User: The target is a PspA/IM30 family protein from the FCB group.

Target sequence: MDSLWDKIKQSVIDSASVAAEKAEYLGRIGRARLDIAETRHAIRDRFADLGGIAYESLKDDGEGADIGSSDAVKDLVGTIGVLETELASREEALNQLRAESGEAAEEDE

Starting minibinder: DEDLRFLEAIYDQFIYIVENYRDPREALREMRELEREYEEEGVLSADARRALREFREAYERRIR

Here is the predicted structure of the unmutated complex.
């Protein structure tokens, strides 16, 4: 199945090699963008967790406990910091992929 | 080039859904519907269809 498909694909490639390279680039771009979206989603979830802690602390106690000294809040802030670093790294990876694919577009697959 | 621009626009829609829908099942369902609509319009090349399917399947694996 794969072998037959590859032979048909090779026949088409002689007249559309740019299309094959573009398909690989399109797939890589999609996966890189999904990585970024996943990281942003995780960051948003951690901010929602912080909001939940603040709401429960202020709602029930009424005195406004010192939220900033909570171990749970400190852990969440640290986690967000790590995720923001990861986001920056993933955004740079996408930028590099776009630059590299532009160069590779003039070569074969 | 035209496929790339068109696909990037669809990726923008998919990413918006991923980032703004709270329920990942609902996000996945919306992506399937948009993919289907674009396919019915006859505007997707074979390469673009494959790329969109791979994106959706990758998202599906990540929300498990």
């Amino acid at each position: 199945m794969d072998s037959l498909w590859d032979k048909i694909k090779q026949s088409v490639i002689d007249s559309a090699s740019v299309a094959a390279e573009k398909a690989e680039y399109l797939g890589r771009i999609g996966r890189a963008r999904l990585d970024i979206a996943e990281t942003r989603h995780a960051i948003r979830d951690r901010f929602a967790d912080l909001g939940g802690i603040a709401y429960e602390s202020l709602k029930d106690d009424g005195e406004g406990a010192d939220i900033g000294s909570s171990d749970a809040v400190k852990d969440l802030v640290g986690t967000i910091g790590v995720l923001e670093t990861e986001l920056a790294s993933r955004e740079e990876a996408l930028n590099q992929l776009r630059a590299e694919s532009g160069e590779a577009a003039e070569e074969d697959e | 080039d035209e496929d790339l621009r068109f696909l990037e626009a669809i990726y923008d829609q998919f990413i918006y859904i991923v980032e703004n829908y709270r329920d990942p099942r609902e996000a996945l369902r919306e992506m399937r519907e948009l993919e289907r609509e674009y396919e019915e319009e006859g505007v997707l090349s074979a390469d673009a269809r494959r790329a969109l399917r791979e994106f959706r399947e990758a998202y599906e694996r990540r929300i498990r």

Reply: All structures and binding effects here are computed predictions, not laboratory measurements.

User: The first trial makes A9E and D47A in the binder. What happens?

Reply: Predicted binding is stronger, and both substitutions enter the parent sequence. Position 9 makes no steady contact either way. Position 47, in the third helix, still rests against target A23, a nonpolar neighbour that may suit alanine better than aspartate. Binder D1 also gains a salt bridge to target K22.

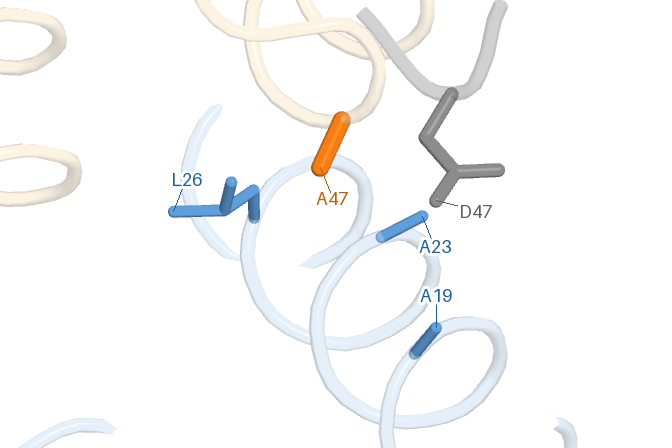
D47A near target A23 and L26, with the old side chain gray, the new one orange and target residues blue. Each close-up shows one of several predicted models, with close polar atoms joined by dashes; the text follows the consensus of the predictions, so the two can differ.

User: What about D1H with R62K?

Reply: This variant is predicted to bind worse. Lysine keeps arginine's salt bridges to target D35 and E38, but histidine loses the one to target K22, making D1H the likelier cause.

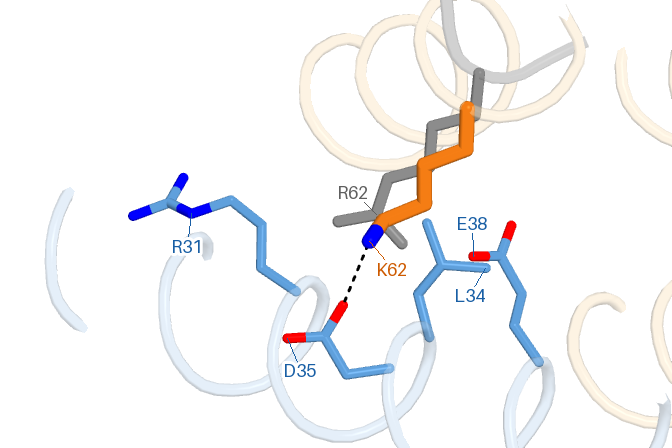
R62K with target L34, D35 and E38.

User: And E19N with A58D?

Reply: Predicted affinity increases greatly, and both are carried forward. In the first helix, E19 lay against target A37 and made a backbone hydrogen bond with R44; the shorter, neutral asparagine instead hydrogen-bonds to target H41. D58 sits against target L34, which alanine only grazed. Either change could be responsible.

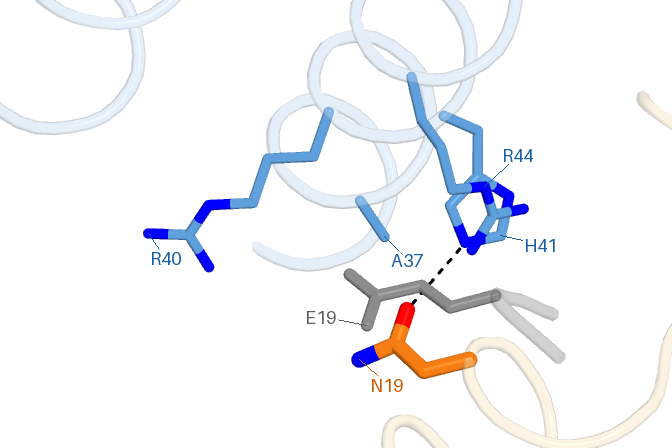
E19N with target A37, H41 and R44.

User: How do L4M and I15M fare?

Reply: Predicted binding is reduced. M15 meets target R33 as isoleucine did, while M4 extends from target L26 to K22 and Y25. However, the binder shifts and its D3 loses a salt bridge to K22, which may outweigh the added packing.

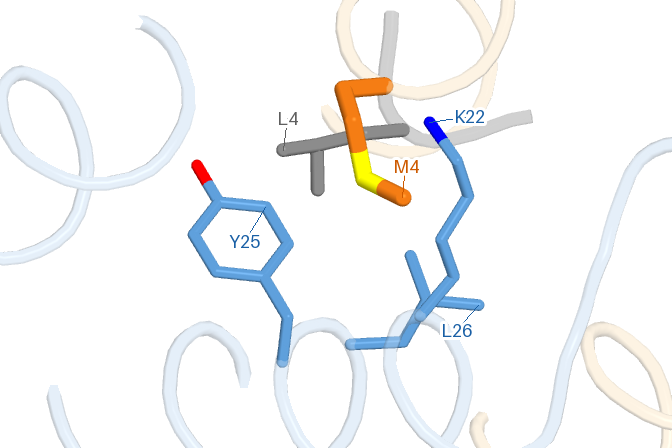
L4M with target K22, Y25 and L26.

User: What do A47V and A51L do?

Reply: They give what is expected to be a weaker binder. L51 adds target A23 to its L26 contact, but V47 leaves target K22 and only brushes A23. The binder moves, breaking salt bridges from its D3 and E8. Larger side chains may crowd this close approach.

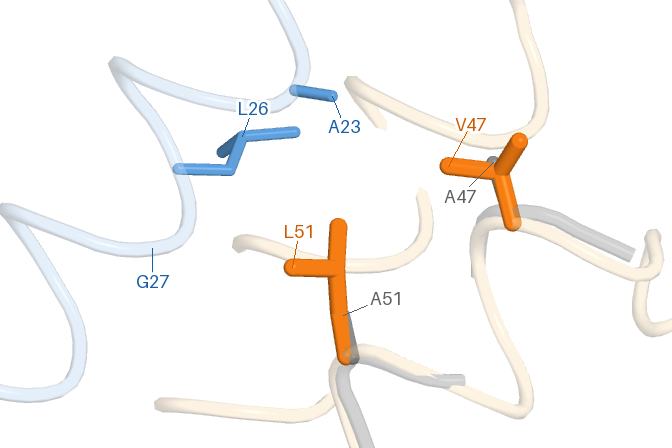
A47V and A51L with target A23 and L26.

User: What about D3N with L4E?

Reply: Predicted affinity decreases. E4 gives up nonpolar contact with target L26 to pair with K22, while binder positions 1 and 3 lose their salt bridges to that lysine. In the shifted pose, binder E8 also loses target R33 and R98. One new charge pair apparently cannot compensate.

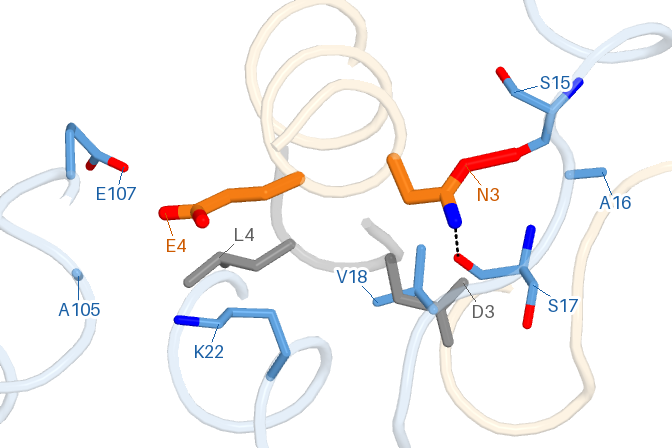
L4E and D3N near target K22.

User: And L4N, V18Q and Y59M?

Reply: Predicted binding is much weaker, with no reliable placement of the binder. Previously, L4 met target L26, Y59 met L34, and V18 skimmed A37 and H41. Replacing two nonpolar side chains with amides and removing a ring may cost packing, though their effects cannot be separated.

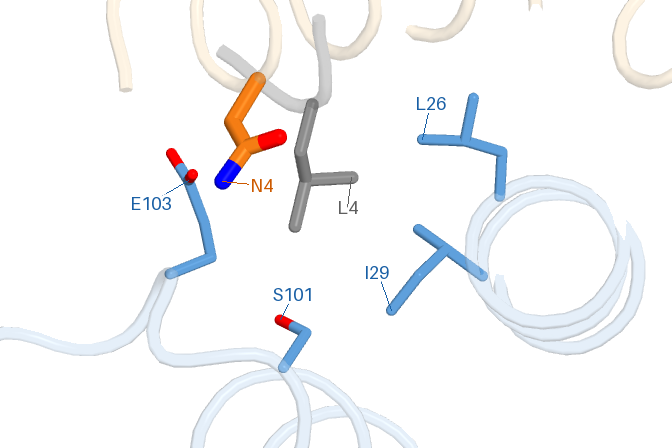
L4N near target L26 and I29.

User: How about E8Q with N19L?

Reply: The pair is predicted to bind far worse, and the complex is too uncertain to read. Glutamine lacks the charge E8 used to pair with target R33 and R98, and leucine's side chain cannot hydrogen-bond to target H41. Both losses could matter.

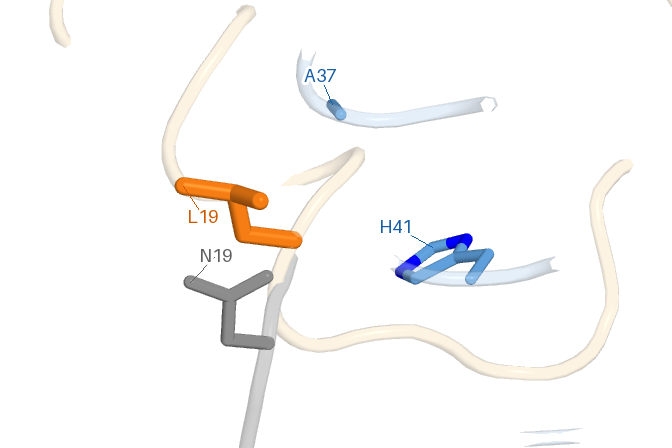
N19L with target A37 and H41.

User: What follows from D3G and E8K?

Reply: Predicted affinity decreases sharply, leaving no dependable pose. Glycine removes a partner for target K22 and may loosen the helix. Lysine puts positive charge where glutamate paired with target R33 and R98, plausibly causing repulsion.

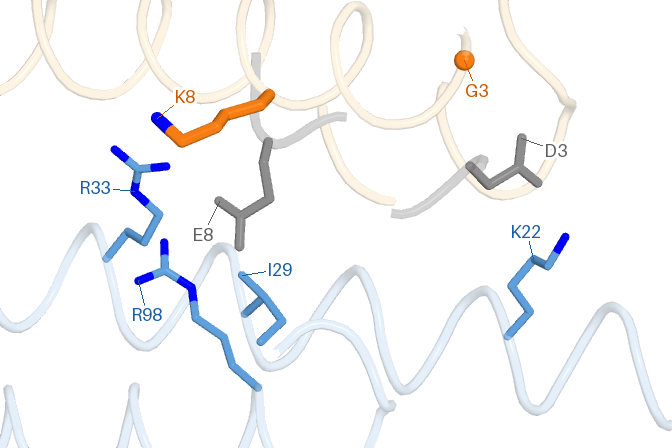
E8K and D3G with target K22, R33 and R98.

User: And R5L, I15V and D58S?

Reply: Predicted binding is greatly reduced. Position 5 has no steady contact before or after. The smaller V15 and S58 only graze target R33 and L34, where their predecessors packed. The binder shifts and its N19 loses the bond to target H41, suggesting that these shorter side chains support the interface poorly.

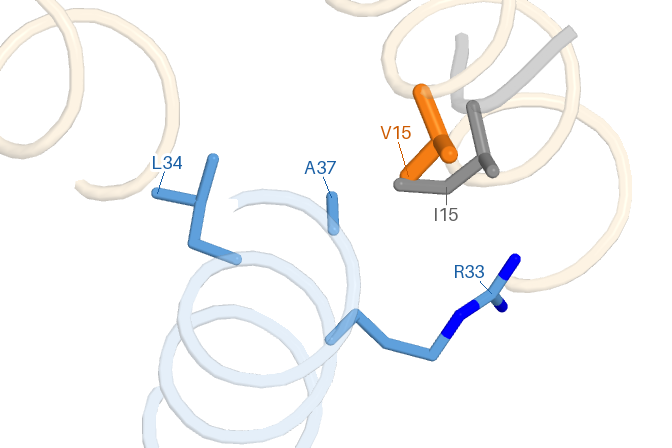
I15V with target R33, L34 and A37.

User: What about D3E, L7A and V18I?

Reply: Predicted binding is improved, and all three join the parent sequence. E3 keeps the salt bridge to target K22, A7 still meets L26, and I18 remains peripheral. Binder L4 gains contact with K22, and binder E8 trades target R33 for a hydrogen bond to Y25. The first helix may settle better, but no substitution can be singled out.

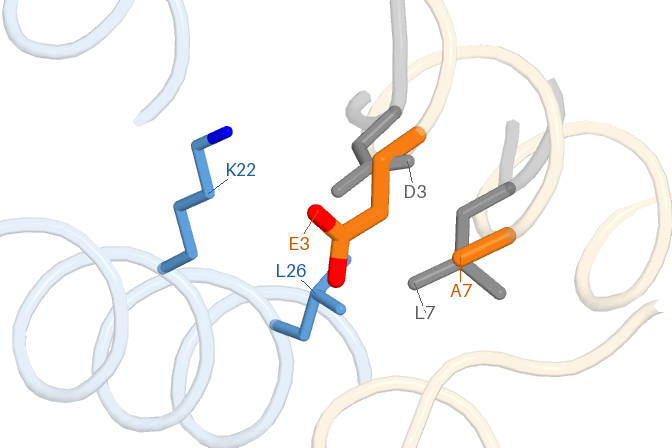
D3E and L7A with target K22 and L26.

User: How do E8W, Y11M and R62K fare?

Reply: This is expected to be a much weaker binder, and its position is unresolved. Tryptophan cannot replace E8's salt bridge to target R98, and methionine removes the ring lying across target L26, I29 and G30. Lysine at 62 kept its contacts earlier, so the other two look more suspect.

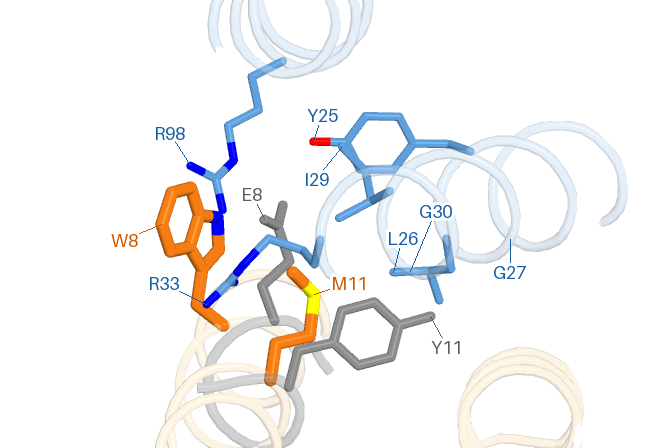
Y11M and E8W with target L26, I29, G30 and R98.

User: And L4V with E54A?

Reply: Predicted binding is essentially unchanged, so the parent sequence stays. Valine keeps target K22 and Y25 but no longer reaches L26, a contact that seems dispensable here. Neither residue at 54 steadily engages the target.

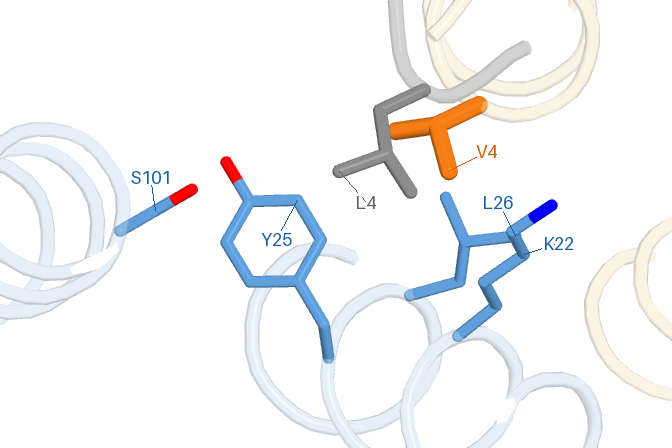
L4V with target K22, Y25 and L26.

User: What if L4V comes with Y11F?

Reply: Predicted affinity stays about level, and neither is kept. Valine behaves as before. Phenylalanine loses tyrosine's hydrogen bond to the backbone of target L26 but still covers L26, I29 and G30, suggesting that the hydroxyl adds little.

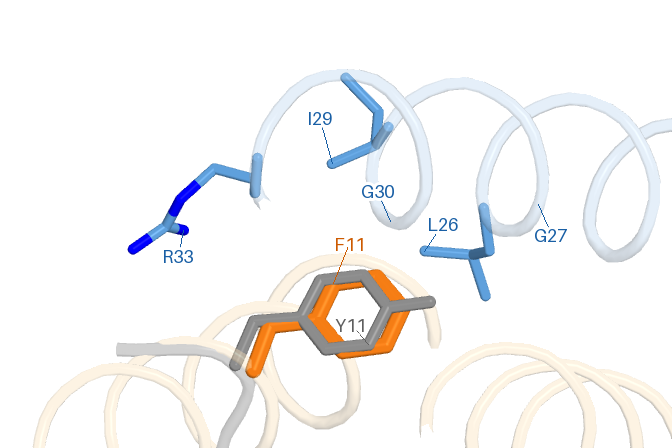
Y11F with target L26, I29 and G30.

User: What about L4I, E8R and R62I?

Reply: Predicted binding is far weaker, without a trustworthy pose. L4I is conservative beside target K22, Y25 and L26. The others probably matter more: R8 reverses the charge facing target R98, and I62 cannot form salt bridges with target D35 and E38.

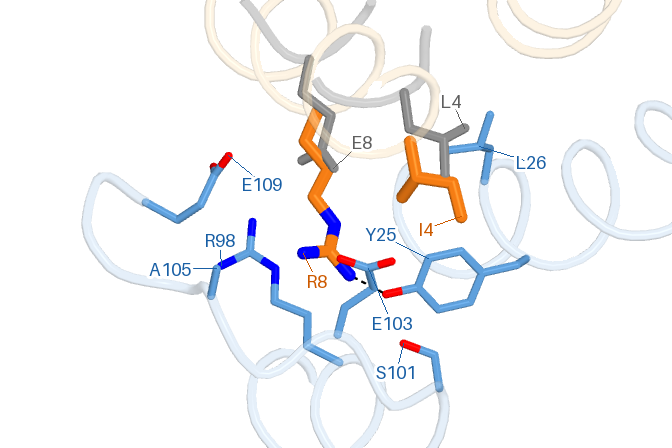
E8R and L4I with target Y25, L26 and R98.

User: And D58Y with R62H?

Reply: Predicted affinity decreases steeply. Y58 keeps target L34, reaches R31 and hydrogen-bonds to D35. H62 hydrogen-bonds to target E38 but loses arginine's L34 contact and both salt bridges. The new neutral bonds may be poor replacements for those charge pairs.

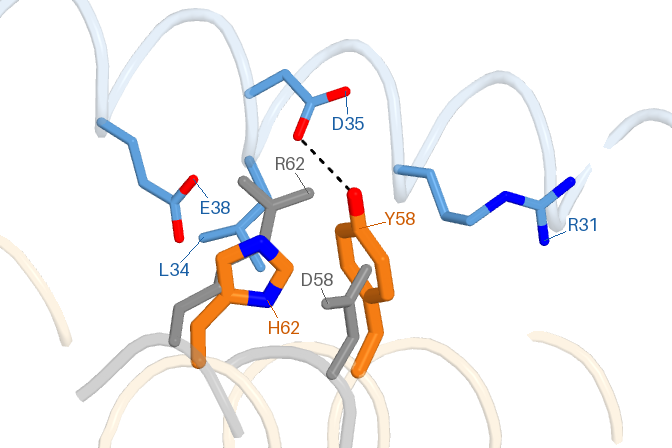
R62H and D58Y with target R31, L34, D35 and E38.

User: How about D1T, F55W and Y59M?

Reply: The variant is predicted to bind much worse, and its placement is uncertain. Threonine removes a charge facing target K22, and methionine replaces a ring against target L34. Tryptophan may be too bulky where F55 fitted over target G30 and L34.

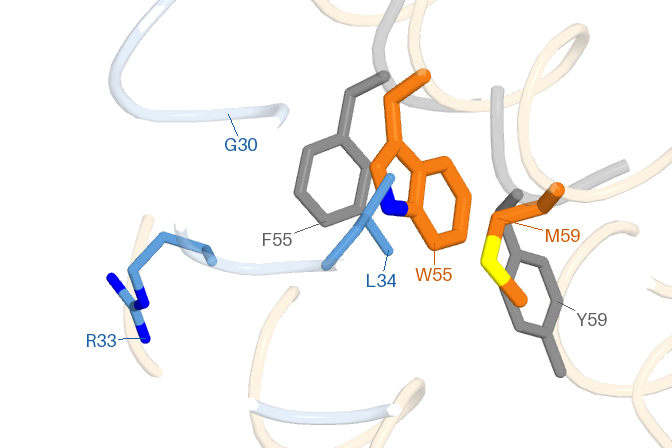
F55W and Y59M with target G30 and L34.

User: What do F55Y and R62L do?

Reply: Predicted binding is sharply reduced, again with no credible pose. Tyrosine adds a hydroxyl where F55 met nonpolar target G30 and L34, while leucine removes the charge paired with target D35 and E38. Either could explain it.

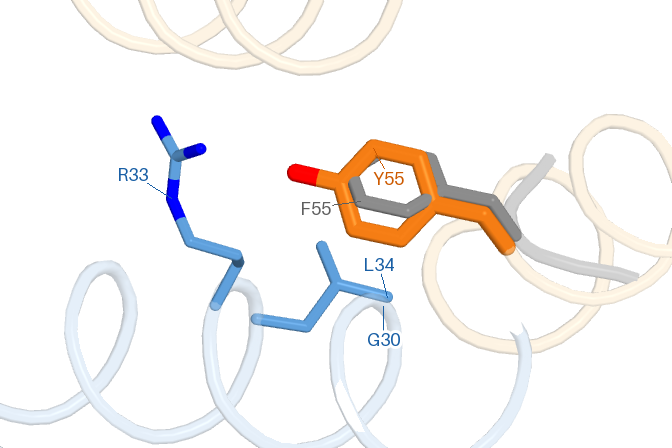
F55Y with target G30 and L34.

User: And N19L with A48W?

Reply: Predicted binding is much weaker. L19 lies against target A37 and H41 without asparagine's hydrogen bond, and W48 presses on target L26, which alanine hardly reached. The binder shifts, and its D1 and L4 lose target K22. The missing bond or the added bulk may be responsible.

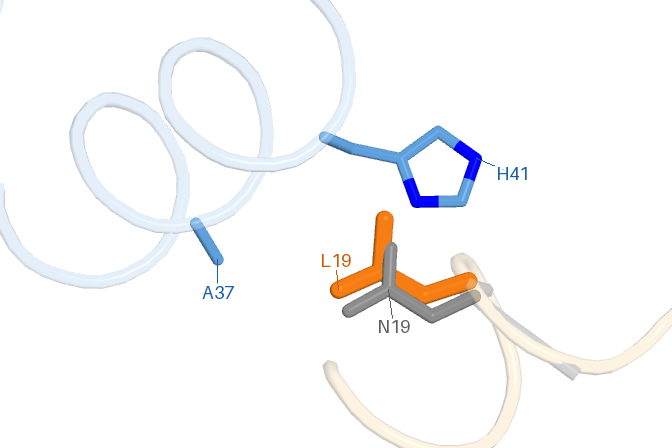
N19L with target A37 and H41.

User: Which design is best overall?

Reply: The parent sequence carrying D3E, L7A, A9E, V18I, E19N, D47A and A58D is predicted to bind far better than the start, with a confidently modelled interface.

Final sequence: DEELRFAEEIYDQFIYIINNYRDPREALREMRELEREYEEEGVLSAAARRALREFREDYERRIR

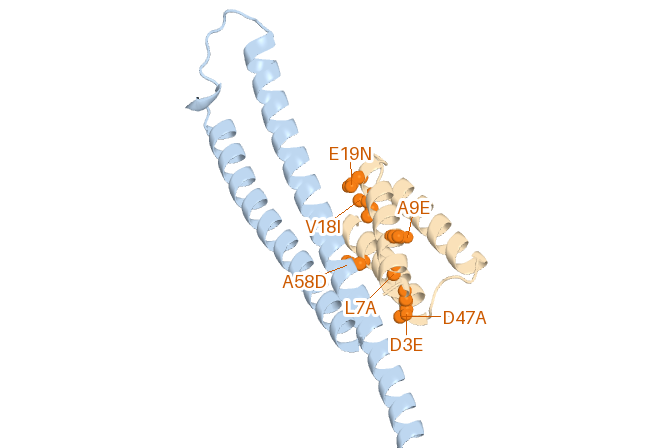
The final complex, target pale blue and binder pale orange, with side chains that differ from the start as orange spheres.

User: What does this target want from a binder?

Reply: The predictions favor a nonpolar centre bordered by complementary charges. Binder L4, A7, Y11 and A51 surround target L26, while F55 covers target G30 and, with D58 and Y59, L34. Valine seems acceptable at 4 and phenylalanine at 11. Small residues appear to suit 47, 48 and 51.

Around that centre, they favor acidic binder residues at 1 and 3 for target K22, at 8 for R98, and at 12, though never varied, for R33, which binder I15 also contacts. Asparagine at 19 suits target H41, and arginine at 62 suits D35 and E38.

Most substitutions came in groups, so individual roles remain inferences. Still, the predictions argue against removing the negative charge at 8 or the positive charge at 62, placing leucine at 19, or adding bulk where the third helix approaches target A23, L26 and G30.